A tyrosine on one of the target's helices is the landmark of this site, with side chains from both helices of a 65-residue minibinder gathered around it. The target is a HEAT repeat domain-containing protein from Bacteroidota. None of these binders has been made or assayed, so every structure and every effect on binding is a prediction.

Target sequence: MKQKIYLSLTDNDIKALKAFVETKGSDDLKSLLKLQIEKEDQDSYIRHNAYLALSDMSGFKTEDFNDNSHLTYDLGLRLYHKRALKNYFQKIVNDLKSEKLITVKECENLEKVKDCLELIKSKL

Starting binder sequence: MSPEELAELVRRESEELVDRIERGARRRLARARSRESRREIREEAERIVAIDRKVAAMVVHEILN

Predicted complex (target, then binder):
């Protein structure tokens, strides 16, 4: 049986948990908490940099769109803009130490901002 | 489709988009009631056009090279 735990953590809380994980828990607990903290750090990095890439591509500020925004209908991106996103998103994947490739076709198929986040996550 | 044909398609789509952005800006300017609003409309349109021109040029370069 699996349990889900939902926590809203400040940056300082994350630092404290990282330190706690290294020093106090059982080996199994350390591994689990370390993996969860790393996942949250990755998600934040992906979100931040994907929003910057979409802002650079569209001319909209990052605060003017959200996960449900449509790349074409809300951000005005054409197919060639989506092709250009490949290089931006590949850099994010590489920054997170993955060698998996994002393809032009995958980028051309993107519809909403949340699809961009999921594509990047799928390559980790 | 040849790389040259694909590059020309990108250029034509970019020209169409620029025309749409500029027409939209002119409509908004005709309705703007303040100097500050008109400045914001122009700056937004100019930013979006400048970005599109860079992206279209980069994509054309990648297609042809």

That tyrosine is Y80. At the start it touches V10 and E13 on the binder's first helix, and D52, V55 and V59 on its second. Nearby, the target presents D56, M57, S58 and H81 on helices, and G59, F60, K61 and R78 on loops. Each candidate carries mutations in the binder and is compared with the parent, meaning the best design so far.

What does V59->F do on the second helix? Predicted affinity decreases sharply, and the parent stays. The valine rests against target Y80, whereas the phenylalanine candidate cannot be placed reliably on the target. The larger ring probably lacks room beside the tyrosine.

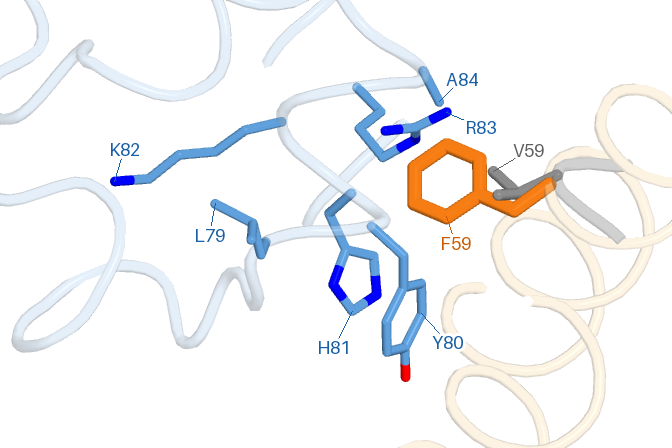
V59->F is overlaid on the parent's pose near target Y80, R83 and A84, with the old side chain gray, the new one orange and target residues blue. The close-ups each come from a single predicted structure, whose polar contacts are dashed; the discussion ignores those that don't recur across predictions.

How does A56->F fare, about a turn earlier? It is predicted to destabilize the complex greatly and is dropped. The alanine only grazes target Y80, and with phenylalanine no dependable binding arrangement emerges. A light contact, it seems, need not mean there is space to fill.

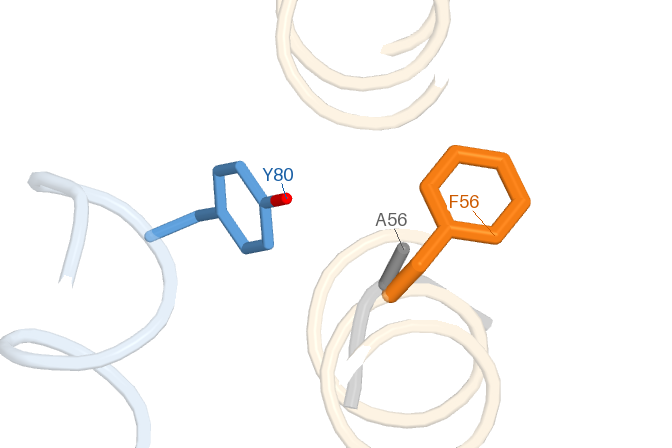
A56->F is shown on the parent's pose beside target Y80.

What follows from L17->F on the first helix? Predicted affinity increases greatly, and this candidate becomes the parent. The leucine lies against target R78, while the phenylalanine meets target S58 and H81, and the binder shifts position. Binder E13 and R47 gain salt bridges to target R78 and D56 respectively, and binder R20 no longer sits near the like-charged R78. Binder R47 gives up its hydrogen bond to target G59, and binder I51 leaves target M57. The benefit may come from the whole rearrangement as much as from the ring.

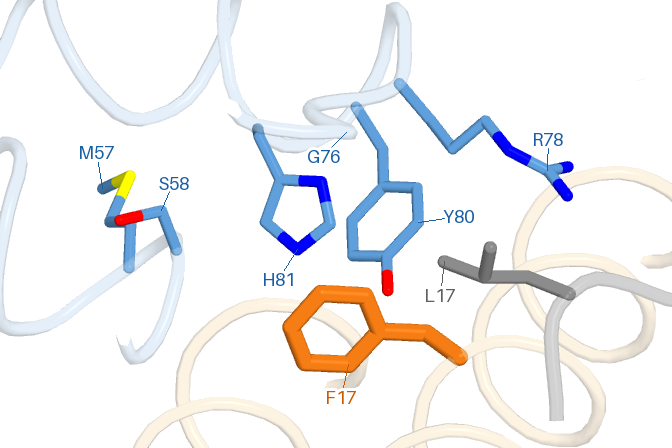
L17->F is shown among target S58, R78, Y80 and H81.

What happens with E13->D + F17->R + D52->Y? The predicted effect is strongly negative, so none is kept. In the parent, E13 pairs with target R78, F17 touches target S58 and H81, and D52 hydrogen-bonds to target Y80 and H81. The candidate has no trustworthy placement. Shorter reach, a positive charge near R78 and added bulk could each contribute.

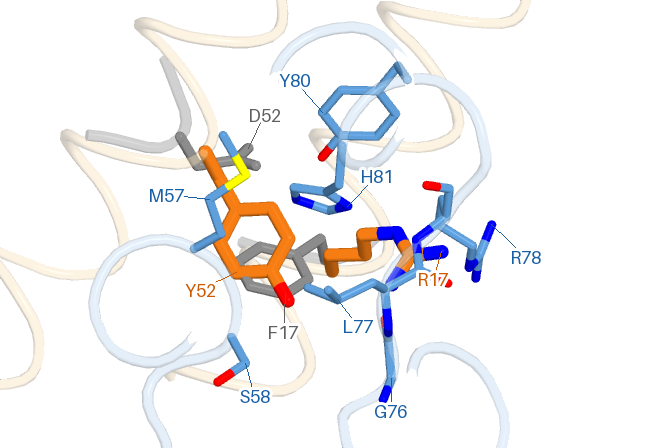
F17->R + D52->Y are overlaid on the parent's pose near target S58, R78, Y80 and H81.

How does E13->M + F17->V + E44->W compare with the parent? Predicted affinity decreases steeply, and the parent stands. Methionine cannot form the salt bridge from binder E13 to target R78, valine lacks the reach of F17, and tryptophan adds bulk where binder E44 skims target G59 and K61. With no convincing complex modelled, these possible causes cannot be separated.

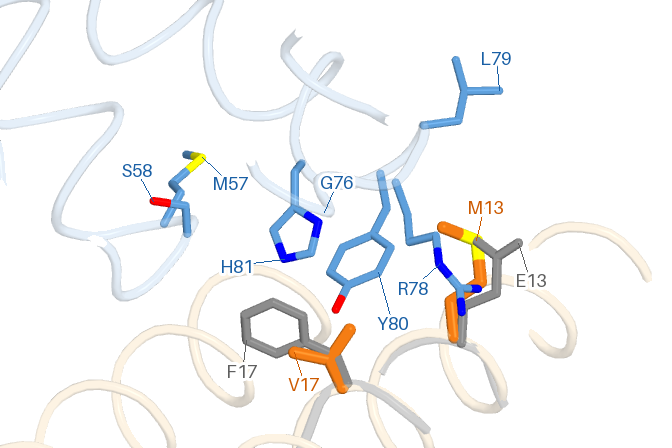
E13->M + F17->V appear on the parent's pose with target S58, R78, Y80 and H81.

What is the effect of I48->R on the second helix? It is predicted to stabilize the complex and is carried forward. The isoleucine sits against target G59. Arginine keeps that contact and adds a hydrogen bond to the backbone of target S58, suggesting that a long chain with a polar tip suits this exposed main chain. The gain comes even though binder R20 again approaches target R78 and binder E13 loses its packing there.

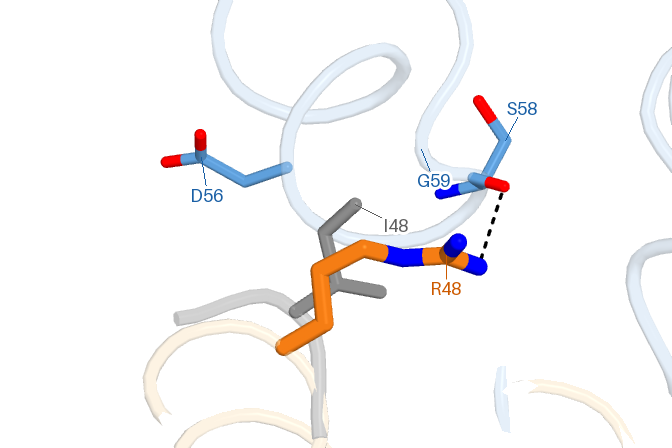
I48->R is shown beside target D56, S58 and G59.

Where does E13->L + S14->A + R20->I lead? It brings a large decrease in predicted affinity and is set aside. In the parent, E13 and S14 lean on target Y80, and R20 lies near target R78. Isoleucine would remove that repulsion, yet the candidate finds no reliable fit. Making this polar stretch of the first helix nonpolar may cost more than it saves, though no single mutation can be blamed.

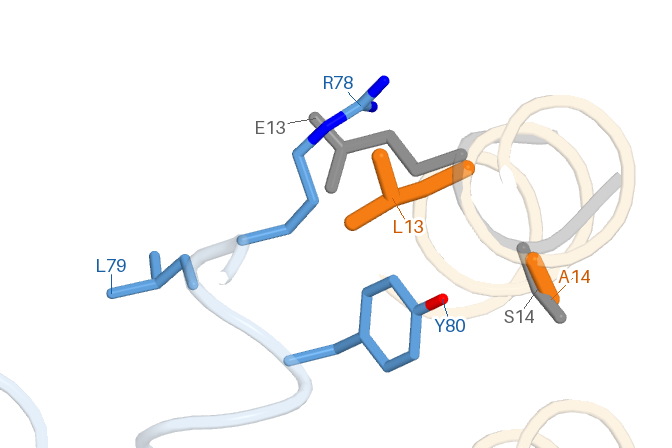
E13->L + S14->A are laid onto the parent's pose near target R78, L79 and Y80.

What does F17->N + R47->Y + E62->L do? The combination is predicted to destabilize the complex severely, leaving the parent in place. It removes the ring that touches target H81, the arginine paired with target D56, and the glutamate that forms a salt bridge to target K86 and a hydrogen bond to target N87. The candidate's position is too uncertain to show which loss matters.

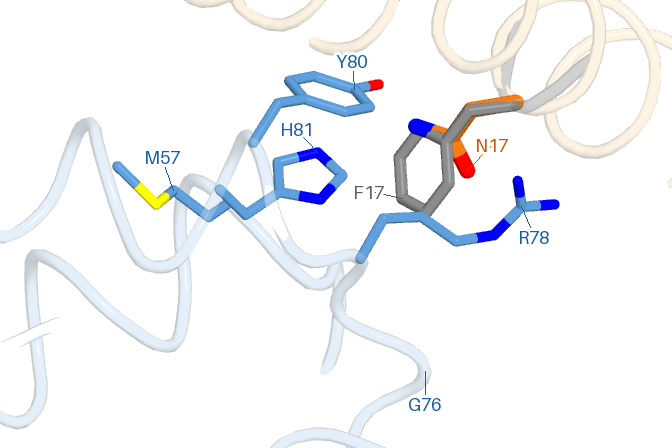
F17->N is drawn on the parent's pose near target M57, R78, Y80 and H81.

How does I51->A fare on the second helix? Predicted affinity is about unchanged, and the parent is retained. The isoleucine presses on target D56, while alanine only brushes the target from D56 to G59. Binder R47 trades its salt bridge with D56 for packing and a backbone hydrogen bond at G59, and binder F17 gains contact with target R78. Binder S14 loses its packing on target Y80, and binder R48 its bond to target S58. These gains and losses may roughly cancel.

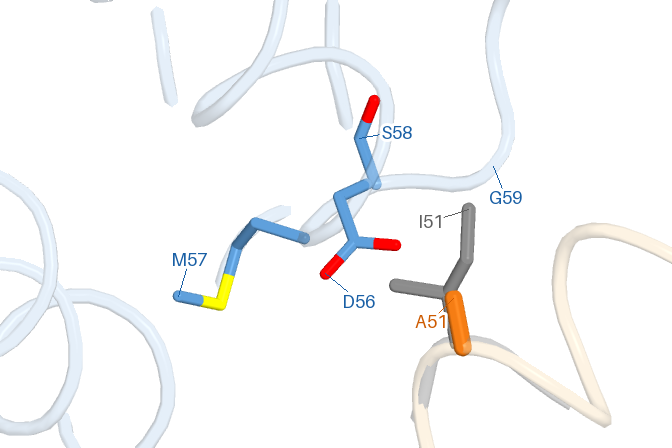
I51->A is shown with the parent laid onto the new pose, beside target D56, M57, S58 and G59.

What comes of F17->L + R20->E + I51->A? The predicted effect is positive, and all three mutations pass into the new parent. Binder position 17 switches from target H81 back to target R78, and E20 forms a salt bridge with R78 where arginine had placed a like charge. A51 again makes only light contact. Binder R47 moves from target D56 to target G59, near the positive K61, while binder E16 loses a salt bridge to R78 and binder S14 eases off target Y80. Turning repulsion into attraction is a plausible explanation, since I51->A alone is neutral, but no candidate isolates R20->E.

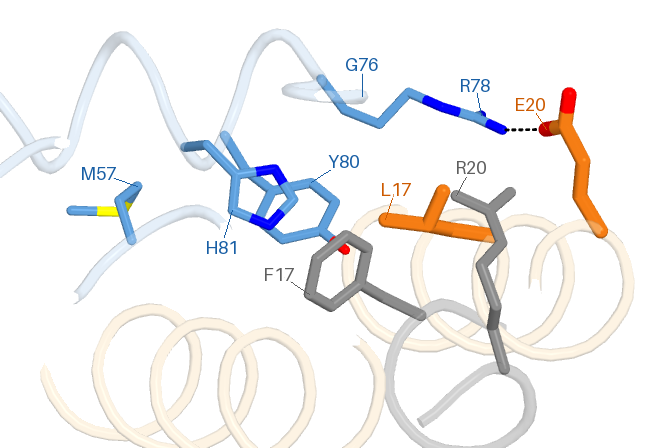
F17->L + R20->E are shown with target R78, Y80 and H81.

What does S14->K change on the first helix? The predicted effect is neutral, so serine stays. Both side chains make only glancing contact with target Y80, and the flexible lysine can presumably point into solvent. A hydrogen bond appears between binder E62 and target N87 without evident benefit.

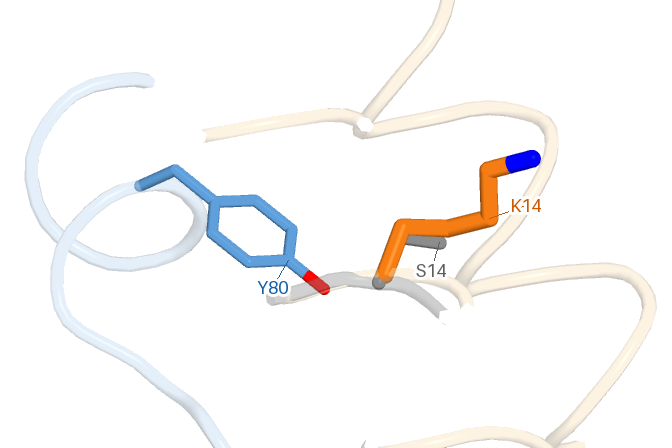
S14->K is shown next to target Y80.

How does the complex respond to D52->W? Predicted affinity decreases drastically, and aspartate is kept. From the second helix it hydrogen-bonds to target Y80 and H81, whereas the tryptophan candidate has no credible docked position. A compact carboxylate can accept hydrogen bonds from both rings. Tryptophan cannot take over that role and probably crowds them too.

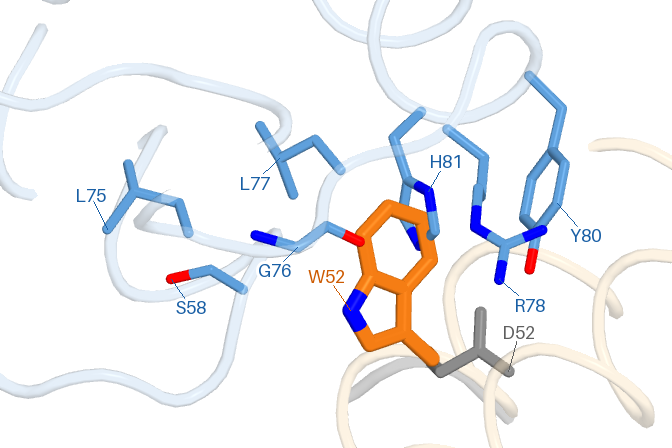
D52->W is overlaid on the parent's pose among target S58, R78, Y80 and H81.

What about R48->W? This mutation is predicted to destabilize the complex markedly and is not adopted. In the current parent, the arginine lies along target G59 and F60. Tryptophan makes only faint contact with target S58 and G76, and binder R47 loses its packing against target K61. The rigid ring seems unable to follow the loop as arginine does.

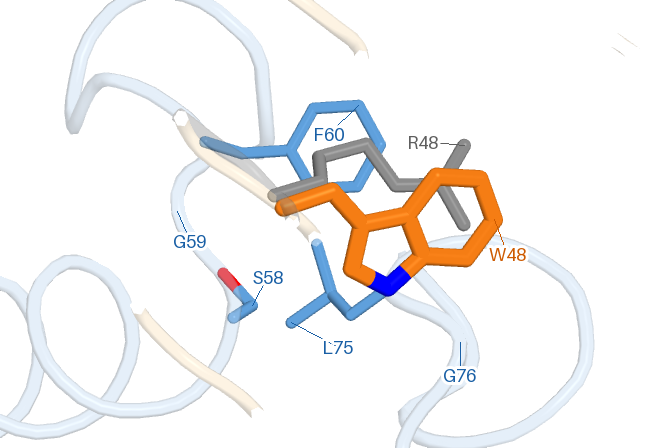
R48->W is shown near target S58, G59, F60 and G76.

What is the result of V55->L on the second helix? Predicted affinity holds about level, and valine remains. Leucine preserves the contacts with target M57, Y80 and H81 and also reaches target A84. This patch apparently accepts a slightly larger aliphatic group without rewarding it.

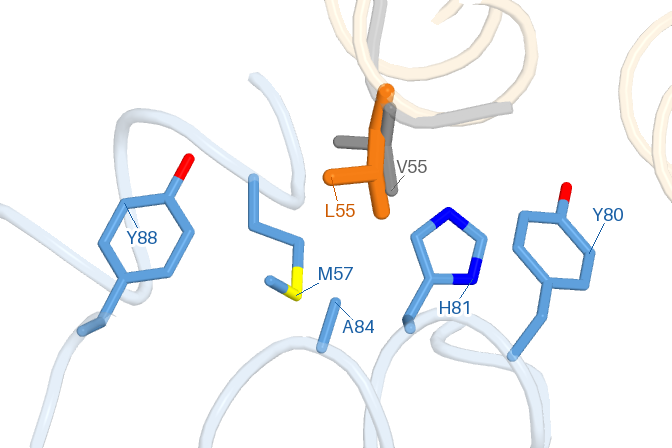
V55->L is shown among target M57, Y80, H81 and A84.

How does S14->Y compare with the parent? The predicted effect is negative, and the mutation is discarded. Tyrosine, like serine, hardly engages target Y80, although binder A56 now settles against that residue. The contacts do not explain the decline.

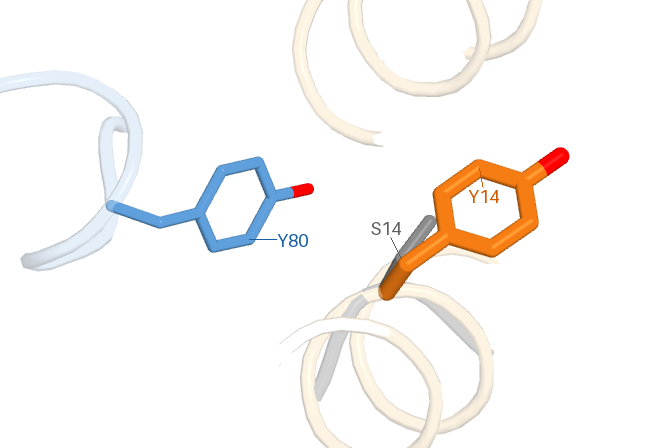
S14->Y is drawn beside target Y80.

What happens with V55->S? Predicted affinity decreases, so the parent keeps valine. Serine makes a hydrogen bond to target H81 but gives up the packing against target M57, Y80 and H81. Since valine and leucine perform alike, nonpolar coverage appears to be worth more here than the new polar bond.

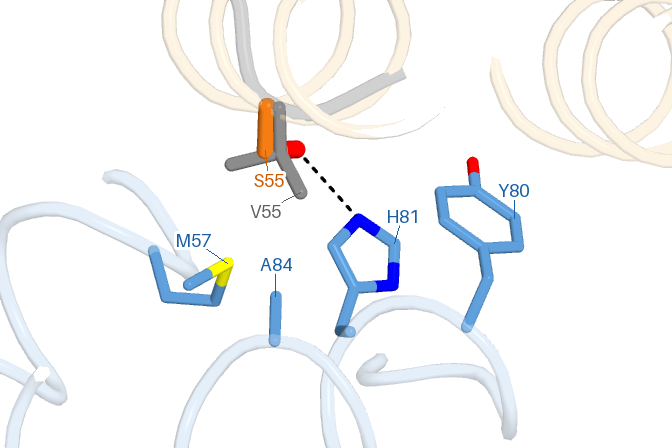
V55->S is shown with target M57, Y80, H81 and A84.

What effect does S2->T + L6->E + E36->R have? The predicted stability of the complex is much the same, and none is carried forward. These positions lie in the binder's opening loop, first helix and second helix respectively. None has lasting contact with the target before or after, which probably explains why even a charge reversal is tolerated.

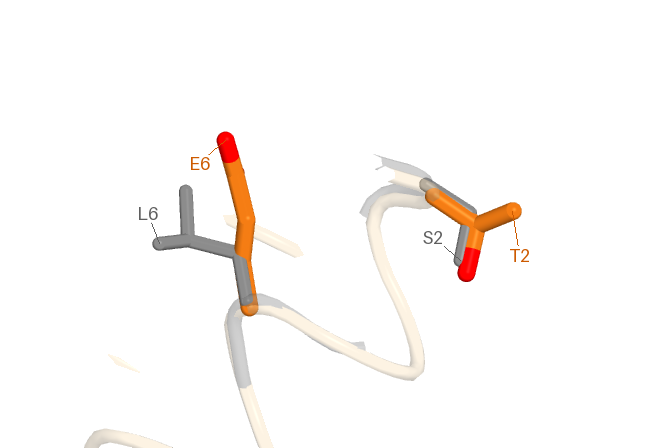
S2->T + L6->E are shown with no target residue close enough to draw.

How does K54->L fare on the second helix? There is no clear change in predicted affinity, and lysine stays. It forms a salt bridge with target D56, whereas leucine makes no persistent contact. The bridge seems to contribute little, as is common when water competes for both charges.

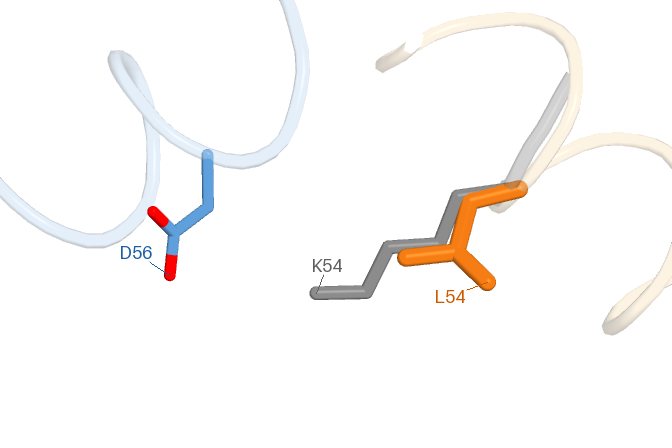
K54->L is shown beside target D56.

What does E62->D do near the binder's C-terminus? Its predicted effect is negligible, and the parent is unchanged. The glutamate only just reaches target N87, and the shorter aspartate loses regular contact with the target, suggesting that this edge of the interface bears little load.

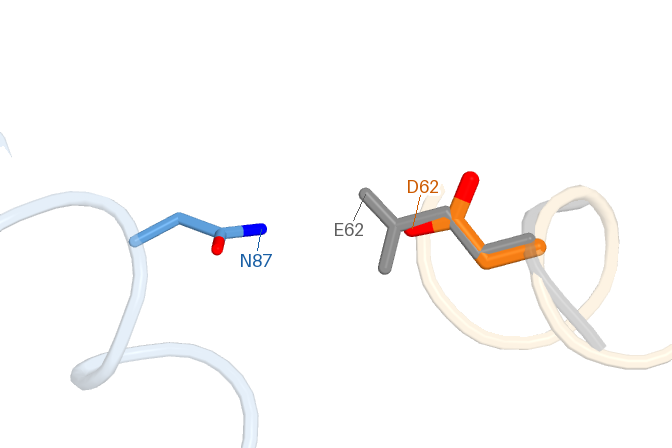
E62->D is shown near target N87.

The best design overall is the candidate formed by F17->L + R20->E + I51->A. Because position 17 returns to leucine, it differs from the start by R20->E + I48->R + I51->A. Its predicted affinity is far higher than that of the start, and its interface is modelled with confidence.

Final binder sequence: MSPEELAELVRRESEELVDEIERGARRRLARARSRESRREIREEAERRVAADRKVAAMVVHEILN

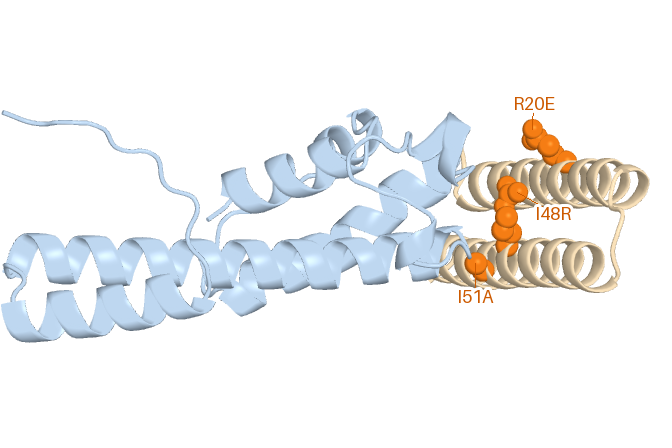
The whole final complex is shown with the target pale blue, the binder pale orange and the side chains from R20->E + I48->R + I51->A as orange spheres.

The predictions favor a binder that fits closely around target Y80 and H81. That means a small hydrogen-bond acceptor at binder position 52, as aspartate provides, and valine or leucine at 55 to cover those rings and target M57. Binder V10 and E13 also flank the tyrosine, though neither is varied alone. Near target R78, the favored combination is leucine at binder position 17 with glutamate at 20, while phenylalanine at 17 is strongly preferred in the starting background. Along target S58 to K61, arginine is the best residue tried at binder position 48, with binder R47 bonding to the loop backbone beside it.

Binder positions 51, 54 and 62 tolerate the single mutations tried, as do the distant positions 2, 6 and 36 when changed together. The predictions argue against serine at 55, against replacing several polar interface residues at once, and against bulky aromatics at 14, 48, 52, 56 and 59.